# Designing a minibinder for ScpB

The target is SMC-Scp complex subunit ScpB from Candidatus Azambacteria.

Target sequence: MAPIASQLESLLFISGDPLSITKIRRVLGDAISDTEIVAAIKELQAGYAKRGIRVLLKDGMAQMVSSPENAPLVASLVKSHMAEELTPAALETLAAICYREPIAKADIDELRGVNSIFSLRSLLMRGLIEKTKEHGVPHYRTTLDFLKKLGIESVHDLPNYDELSKHS

Starting binder: MSEEEEERRRRRREMMEEMMRFLDRHLDALMSDDDDDDEDKEEKKERLLEKFKEIMKEADGNPFKAAAALIALLLLFNS

The two are predicted to dock like this:
């Protein structure tokens, strides 16, 4: 492991919250380029690819998180939940799912114009969405826990549901 | 301005109004719940509605950003 990747791993572990590339560079020293920081993030991502911890990089923000596949296990340990702050990207992904569920990742990516993999993992980990299988293809839908947290009985109660659930 | 652009602006305005009405009703229902501290809740409601209006101006051209803002505010209020 490169020294920069080891240092970054420690920062992400201790912080727990997303860190911007700019903040990381300021802590590590301005002699280190953004390119070197991104390369270190990619190195960490590769090292964690099949483990219970992952490193996210999105919109210039990096964060160490538990793997989405272990979200139910993590939830059983942590009884509280959450009002943890969702990123704008996660909220946009969640909105797309609310209005179009069940929906496949490719269709979410098309609506958002970006890759939604990290947003989906975050939402899965928090128990706000779940995977379903539609004709053998993974799809996503909101959970009952999400509806409870939002204070609605169905996604159909959301405003403009009929209009936003259709293709524009 | 084309007819298509006029229709798009009109529909966007209608969507915003519906989201505002939904937020207003939803907050009213929550404020009449177990909490009897009406003055603090009313101030919080006004701040949320103003914040939503500001976000709506920035969500031009993307209705899912408007929906995301609505969802964010509802989650914050209920947390």
């Amino acid at each position: 492991m490169a020294p920069i990747a080891s240092q970054l791993e420690s920062l992400l572990f201790i912080s727990g919250d997303p860190l911007s590339i700019t903040k990381i560079r300021r802590v590590l020293g301005d002699a280190i380029s953004d390119t070197e920081i991104v390369a270190a993030i990619k190195e960490l991502q590769a090292g964690y690819a099949k483990r219970g911890i992952r490193v996210l990089l999105k919109d210039g923000m990096a964060q160490m998180v538990s793997s989405p596949e272990n979200a139910p296990l993590v939830a059983s340990l942590v009884k509280s939940h959450m009002a943890e702050e969702l990123t704008p990207a996660a909220l946009e992904t969640l909105a797309a799912i609310c209005y179009r569920e069940p929906i496949a990742k490719a269709d979410i990516d098309e609506l958002r114009g970006v890759n939604s993999i990290f947003s989906l993992r975050s939402l899965l980990m928090r128990g706000l969405i779940e995977k379903t299988k539609e004709h053998g293809v993974p799809h996503y839908r909101t959970t009952l826990d999400f509806l409870k947290k939002l204070g609605i009985e169905s996604v159909h109660d959301l405003p403009n549901y009929d209009e936003l659930s259709k293709h524009s | 301005m084309s007819e298509e652009e006029e229709e798009r602006r009109r529909r966007r305005r209608e969507m915003m109004e519906e989201m505002m009405r939904f937020l207003d009703r939803h907050l009213d229902a929550l404020m009449s719940d177990d909490d009897d501290d009406d003055e603090d809740k009313e101030e919080k409601k006004e701040r949320l509605l103003e914040k939503f209006k500001e976000i709506m101006k920035e969500a031009d051209g993307n209705p899912f950003k408007a929906a995301a803002a609505l969802i964010a505010l509802l989650l914050l209020f209920n947390s």

All structures here are computed, so every effect on binding is a prediction rather than a measurement.

## Round 1: His26 to Phe, Asn78 to Phe

Q: What happens when polar residues in binder helices 1 and 3 become phenylalanine?

A: Predicted affinity falls, and the starting binder remains the working design. His26 and Asn78 hydrogen-bond to the target backbone at Leu150 and Lys149, respectively, which phenylalanine cannot do. Phe26 only grazes Leu150, and Phe78's packing against target residues 149–151 apparently does not compensate.

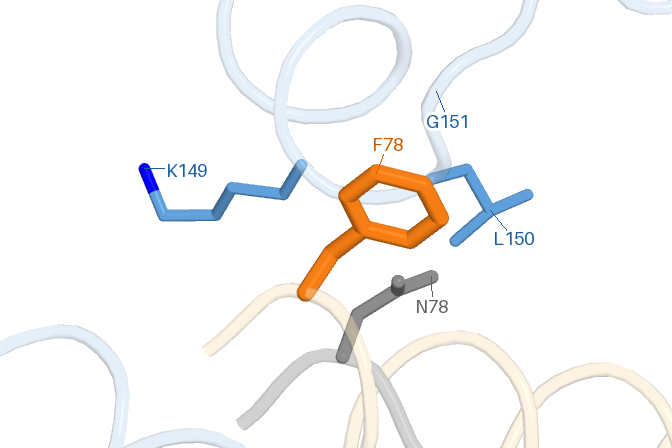
Asn78 to Phe beside Lys149, Leu150 and Gly151, with the old side chain gray, the new one orange and target residues blue. These views use one predicted model apiece and draw its polar contacts as dashes; the description keeps to bonds found in a majority of the models.

## Round 2: Glu18 to Gln, Ala72 to Ser

Q: How do an amide in helix 1 and a hydroxyl in helix 3 fare?

A: They are predicted to be neutral and are not kept. Gln18 touches the target's Asn160 without Glu18's hydrogen bond, while Ser72, like alanine, rests on target Leu91. Binder Phe64 gains contact with target Leu111.

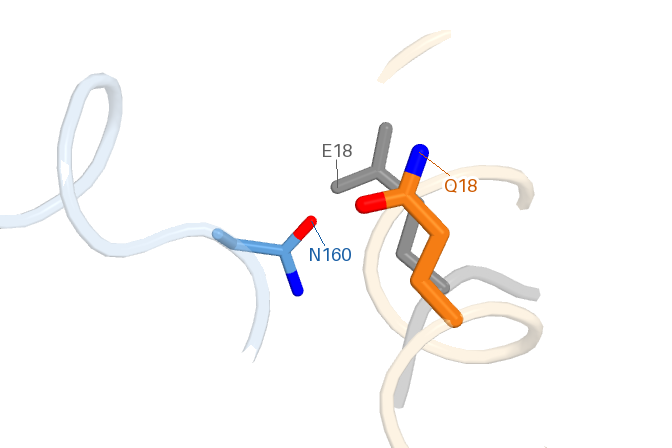
Glu18 to Gln beside target Asn160.

## Round 3: Arg11 to Tyr, Leu70 to Tyr

Q: What does a tyrosine in each of helices 1 and 3 do?

A: The predicted effect is strongly negative, and both are dropped. No reliable complex emerges. Tyrosine cannot replace Arg11's salt bridge to target Glu163, and may be too bulky where Leu70 meets target Pro159.

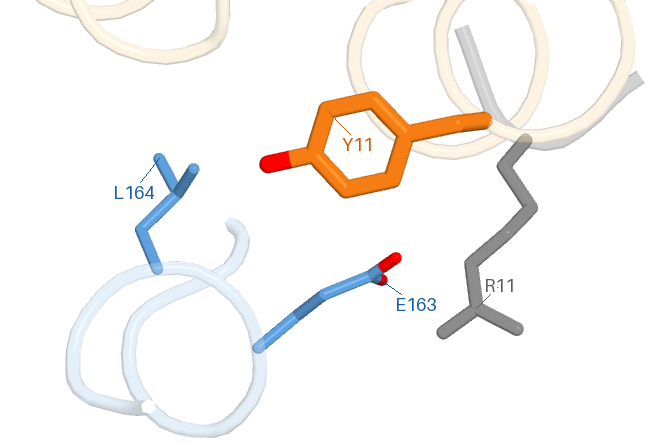
Arg11 to Tyr, overlaid on the earlier pose, near target Glu163 and Leu164.

## Round 4: Pro63 to Leu, Leu75 to Val

Q: What follows from exchanging two nonpolar residues in helix 3?

A: The modelled interaction gets much weaker, so neither stays. The binder's placement becomes uncertain. Pro63 originally touches target Leu164, and Leu75 meets Lys149 and Leu150. Valine may be too short there, though either substitution could be responsible.

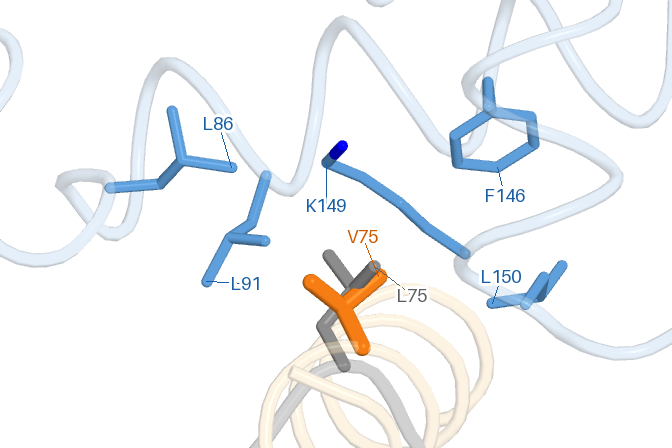
Leu75 to Val among target Leu86, Leu91, Phe146, Lys149 and Leu150.

## Round 5: Leu74 to Asp, Asn78 to Asp

Q: How do two aspartates late in helix 3 affect the binder?

A: They are predicted to be highly deleterious and are discarded. No dependable pose results. Asp74 would put charge against the target's hydrophobic Leu150, and Asp78 lacks the amide hydrogens with which Asn78 probably bonds to the Lys149 backbone.

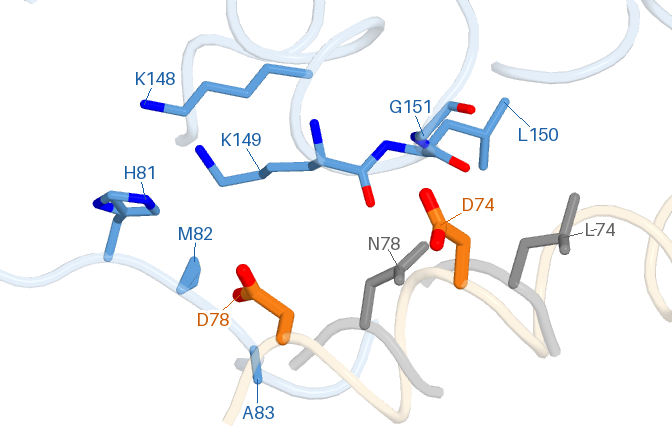
Asn78 to Asp and Leu74 to Asp, overlaid on the earlier pose, near target Lys149, Leu150 and Gly151.

## Round 6: Phe64 to Gly, Leu74 to Phe

Q: What if helix 3 loses one ring and gains another?

A: Predicted affinity falls sharply, and the pair is rejected. The binding arrangement is unresolved. Glycine removes the ring lying on target Ala96 and may loosen the helix, while Phe74 could crowd target Leu150.

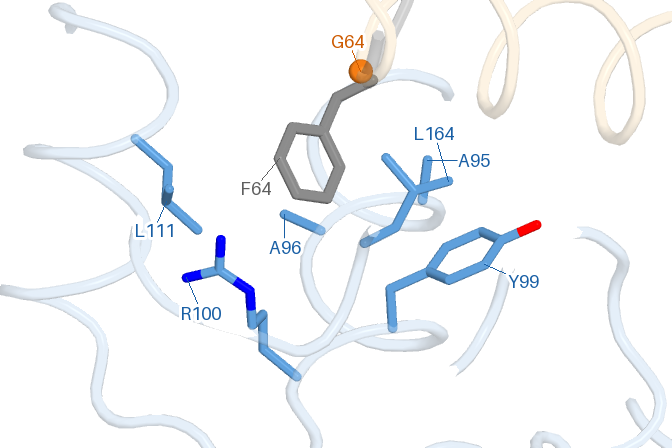
Phe64 to Gly near target Ala95, Ala96, Tyr99 and Leu111.

## Round 7: Lys65 to Asn, Leu75 to Glu

Q: What comes of removing a positive charge from helix 3 and adding a negative one?

A: The predicted effect is severely negative, leaving the working design unchanged. No trustworthy pose is found. Asparagine may not reach target Glu92 as Lys65 does, and Glu75 would bring charge beside the nonpolar target Leu150.

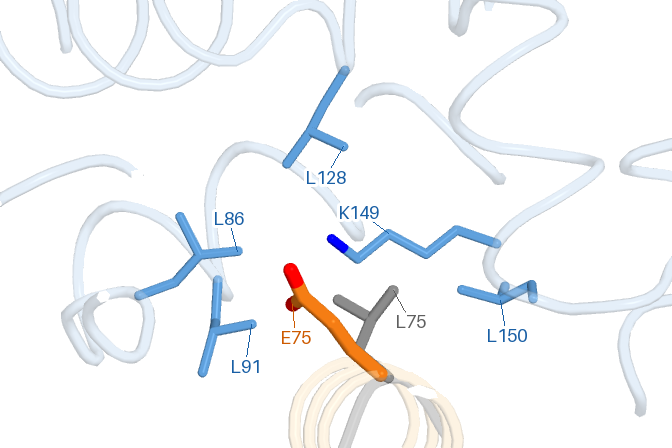
Leu75 to Glu among target Leu86, Leu91, Leu128, Lys149 and Leu150.

## Round 8: Ala72 to Lys, Leu75 to Met

Q: How do two long, flexible side chains in helix 3 fare?

A: Predicted affinity rises, and both enter the working design. Lys72 keeps the contact with target Leu91. Met75 gives up target Lys149 but holds Leu150 and reaches Leu86 and Leu128. An unbranched chain plausibly suits this hydrophobic patch, although neither substitution is tested alone.

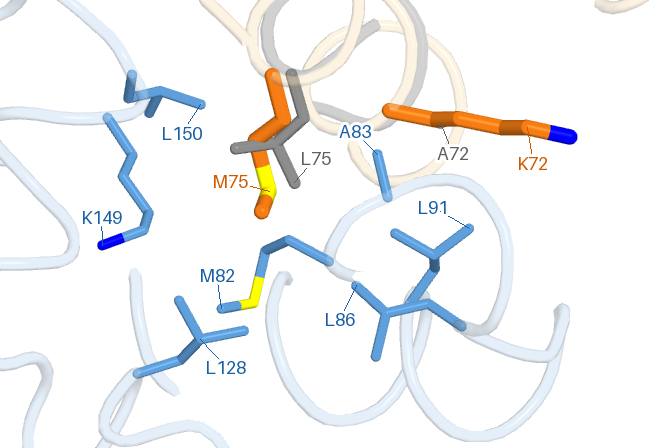
Leu75 to Met and Ala72 to Lys near target Leu86, Leu91, Leu128 and Leu150.

## Round 9: Met19 to His, Ala68 to Gly

Q: What do histidine in helix 1 and glycine in helix 3 do?

A: The modelled interaction gets weaker, so both are set aside. His19 keeps target Pro159 and adds a hydrogen bond to Asn160. However, Ala68 sits against target Leu91 and Glu92, whereas Gly68 only brushes Leu91 and Ala95. The missing methyl group may outweigh the new bond.

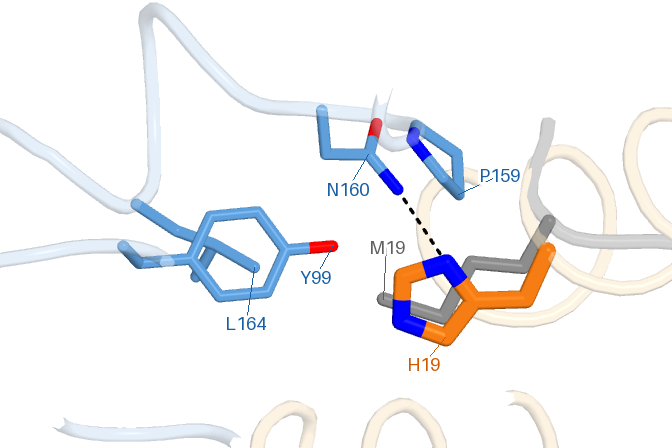
Met19 to His near target Tyr99, Pro159, Asn160 and Leu164.

## Round 10: Glu18 to Arg, Leu74 to Phe

Q: What about a charge reversal in helix 1 with a ring in helix 3?

A: The pair is predicted to be deleterious and is not kept. Where Glu18 now merely touches target Asn160, Arg18 hydrogen-bonds to it and forms a salt bridge with Glu163. Phe74 still meets target Leu150, but binder Asn78 loses a bond to that residue's backbone, and Met15 leaves target Leu164. These losses may offset the gains.

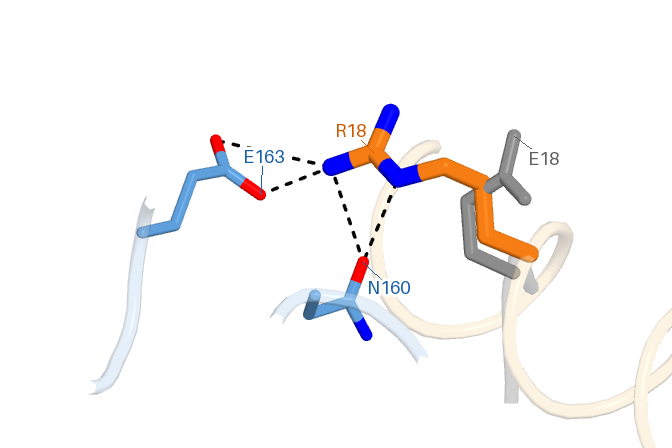
Glu18 to Arg beside target Asn160 and Glu163.

## Round 11: Phe64 to Met, Met75 to Ile

Q: What happens when two hydrophobic side chains in helix 3 change shape?

A: Predicted affinity holds about level, and the working design stands. Met64 trades target Ala96 and Tyr99 for Ala95, keeping Leu164, while Ile75 retains only Leu150. Gains elsewhere, including binder His26 bonding to the Leu150 backbone, may compensate.

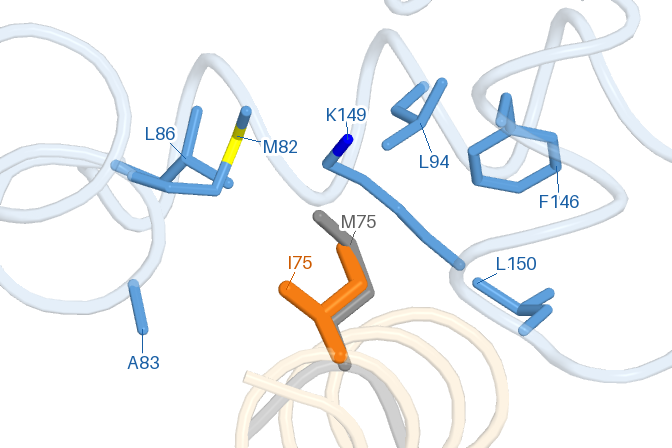
Met75 to Ile near target Leu86, Leu94, Phe146 and Leu150.

## Round 12: Glu18 to Lys, Phe22 to Leu

Q: How does helix 1 respond to a lysine and a smaller hydrophobic residue?

A: The predicted effect is negative, and neither is retained. Lys18 hydrogen-bonds to target Asn160 and touches Pro159, but Leu22 scarcely reaches the proline that Phe22 covers. Binder Arg11 and Met15 also lose hold of target Glu163, suggesting a shifted helix.

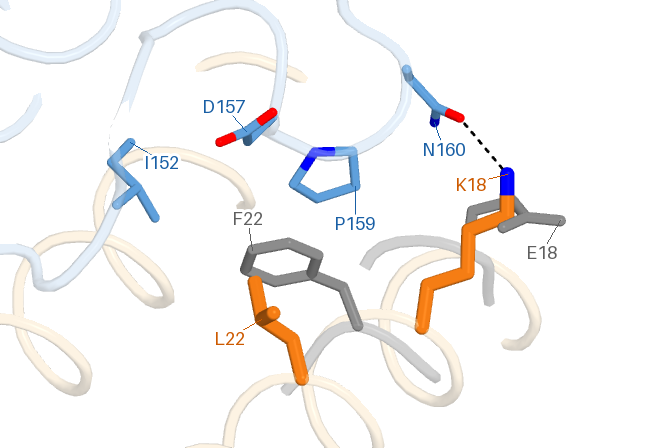
Phe22 to Leu and Glu18 to Lys near target Ile152, Pro159 and Asn160.

## Round 13: Glu18 to Asn, His26 to Gln

Q: What do two amides in helix 1 change?

A: The modelled interaction gets stronger, and both join the working design. Asn18 turns simple contact with target Asn160 into a hydrogen bond. Where His26 only skims the target loop, Gln26 bonds to the backbone of Leu150 and Gly151, probably helped by its flexibility. Binder Phe22 gains target Ile152, though Asn78 loses its Leu150 bond.

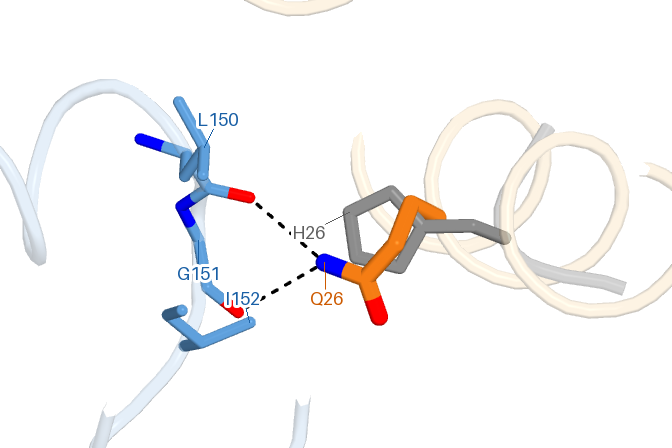
His26 to Gln beside target Leu150, Gly151 and Ile152.

## Round 14: Phe64 to Gln, Leu70 to Thr

Q: What if two nonpolar residues in helix 3 turn polar?

A: Predicted affinity falls steeply, so both are dropped. Phe64 spans target Ala96, Tyr99, Leu111 and Leu164, while Gln64 manages only faint contact with Leu164. Thr70 still meets target Pro159. Since Met64 is tolerated in round 11, lost hydrophobic coverage is a likely cause.

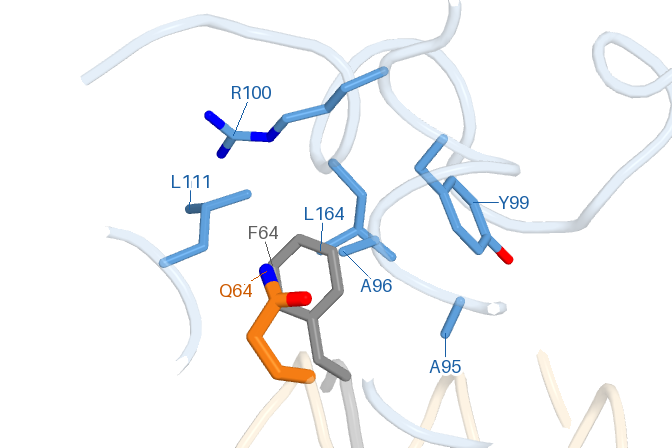
Phe64 to Gln among target Ala96, Tyr99, Leu111 and Leu164.

## Round 15: Phe22 to Trp, Pro63 to His

Q: How do larger rings in helices 1 and 3 fare?

A: They are predicted to be neutral and are not adopted. Trp22 keeps target Ile152, Leu158 and Pro159 and adds a hydrogen bond to the Asp157 backbone. His63 touches target Leu164 as proline does, but binder Phe64 loses that contact, perhaps cancelling the gain.

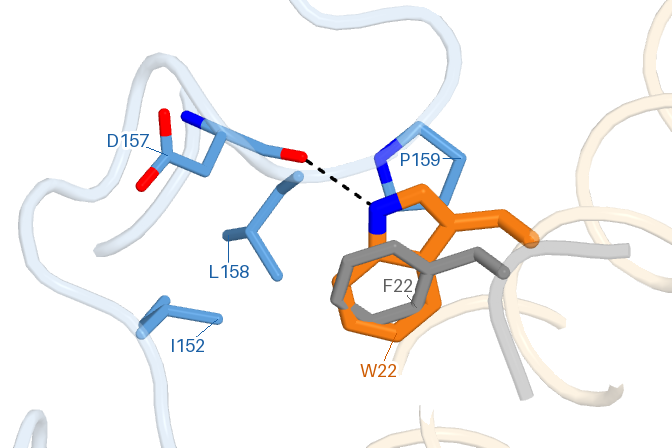
Phe22 to Trp beside target Ile152, Asp157, Leu158 and Pro159.

## Round 16: Leu48 to Tyr, Asn62 to Glu

Q: What do substitutions in helix 2 and the loop before helix 3 do?

A: The predicted effect is positive, and both are carried forward. Neither position touches the target steadily, before or after, so contacts do not explain the result. An effect on the binder's own fold is possible.

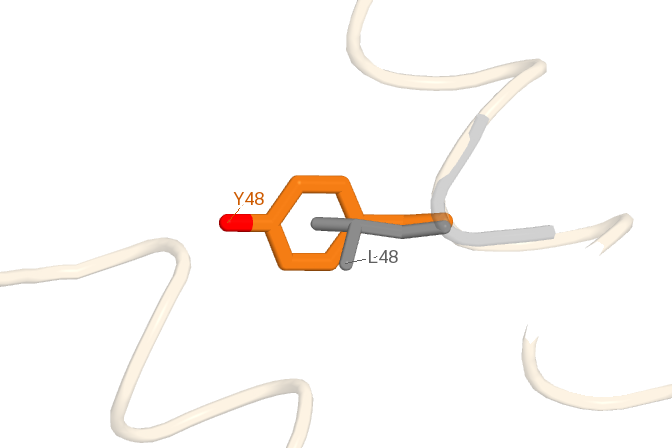
Leu48 to Tyr, with no target residue close enough to draw.

## Round 17: Met19 to Ile, Arg21 to Ala

Q: What follows from placing isoleucine and alanine in helix 1?

A: The modelled interaction gets far weaker, and both are rejected. Ile19 still meets target Pro159, and position 21 has no steady contact either way. Yet binder Met15 and Gln26 lose hydrogen bonds to target Asn160 and Leu150, respectively, suggesting that helix 1 sits differently.

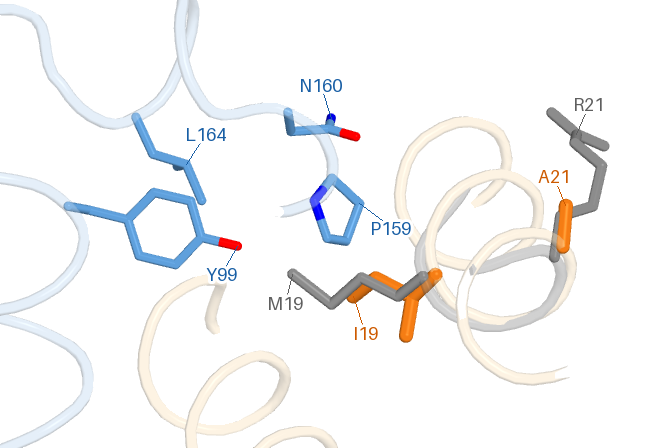
Met19 to Ile and Arg21 to Ala, with target Tyr99, Pro159, Asn160 and Leu164.

## What this target wants

The best design, from round 16, carries Asn18, Gln26, Tyr48, Glu62, Lys72 and Met75. Its interface is confidently modelled, and its predicted affinity is far above the starting binder's.

Final binder: MSEEEEERRRRRREMMENMMRFLDRQLDALMSDDDDDDEDKEEKKERYLEKFKEIMKEADGEPFKAAAALIKLLMLFNS

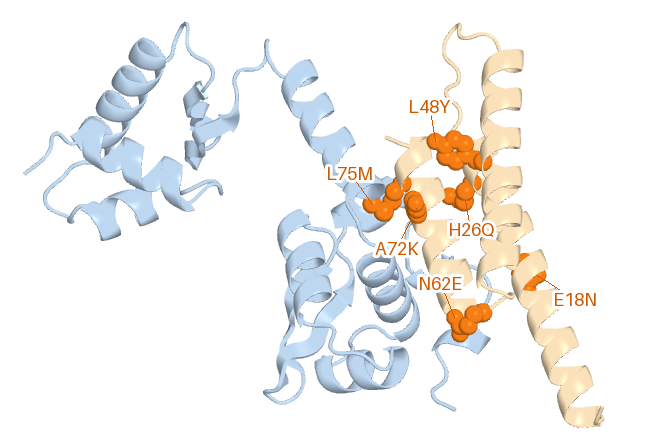
The final complex, with the target pale blue, the binder pale orange and substituted side chains as orange spheres.

The predictions favor a largely hydrophobic face on binder helix 3: a large nonpolar residue at 64 over target Tyr99, alanine at 68 against Leu91, leucine at 70 on Pro159, and Ile71, Leu74 and Met75 around Leu150. In helix 1, they favor Met15 by target Leu164, with Met19 and an aromatic residue at 22 over Pro159. Amides at binder positions 18, 26 and 78 suit target Asn160 and the backbone of residues 149–151.

They disfavor designs with acids at 74 or 75, phenylalanine at 26 or 74, glycine at 64 or 68, or glutamine at 64. An added hydrogen bond or salt bridge does not guarantee a predicted gain. Because all substitutions come in pairs, each preference for a single position remains an inference.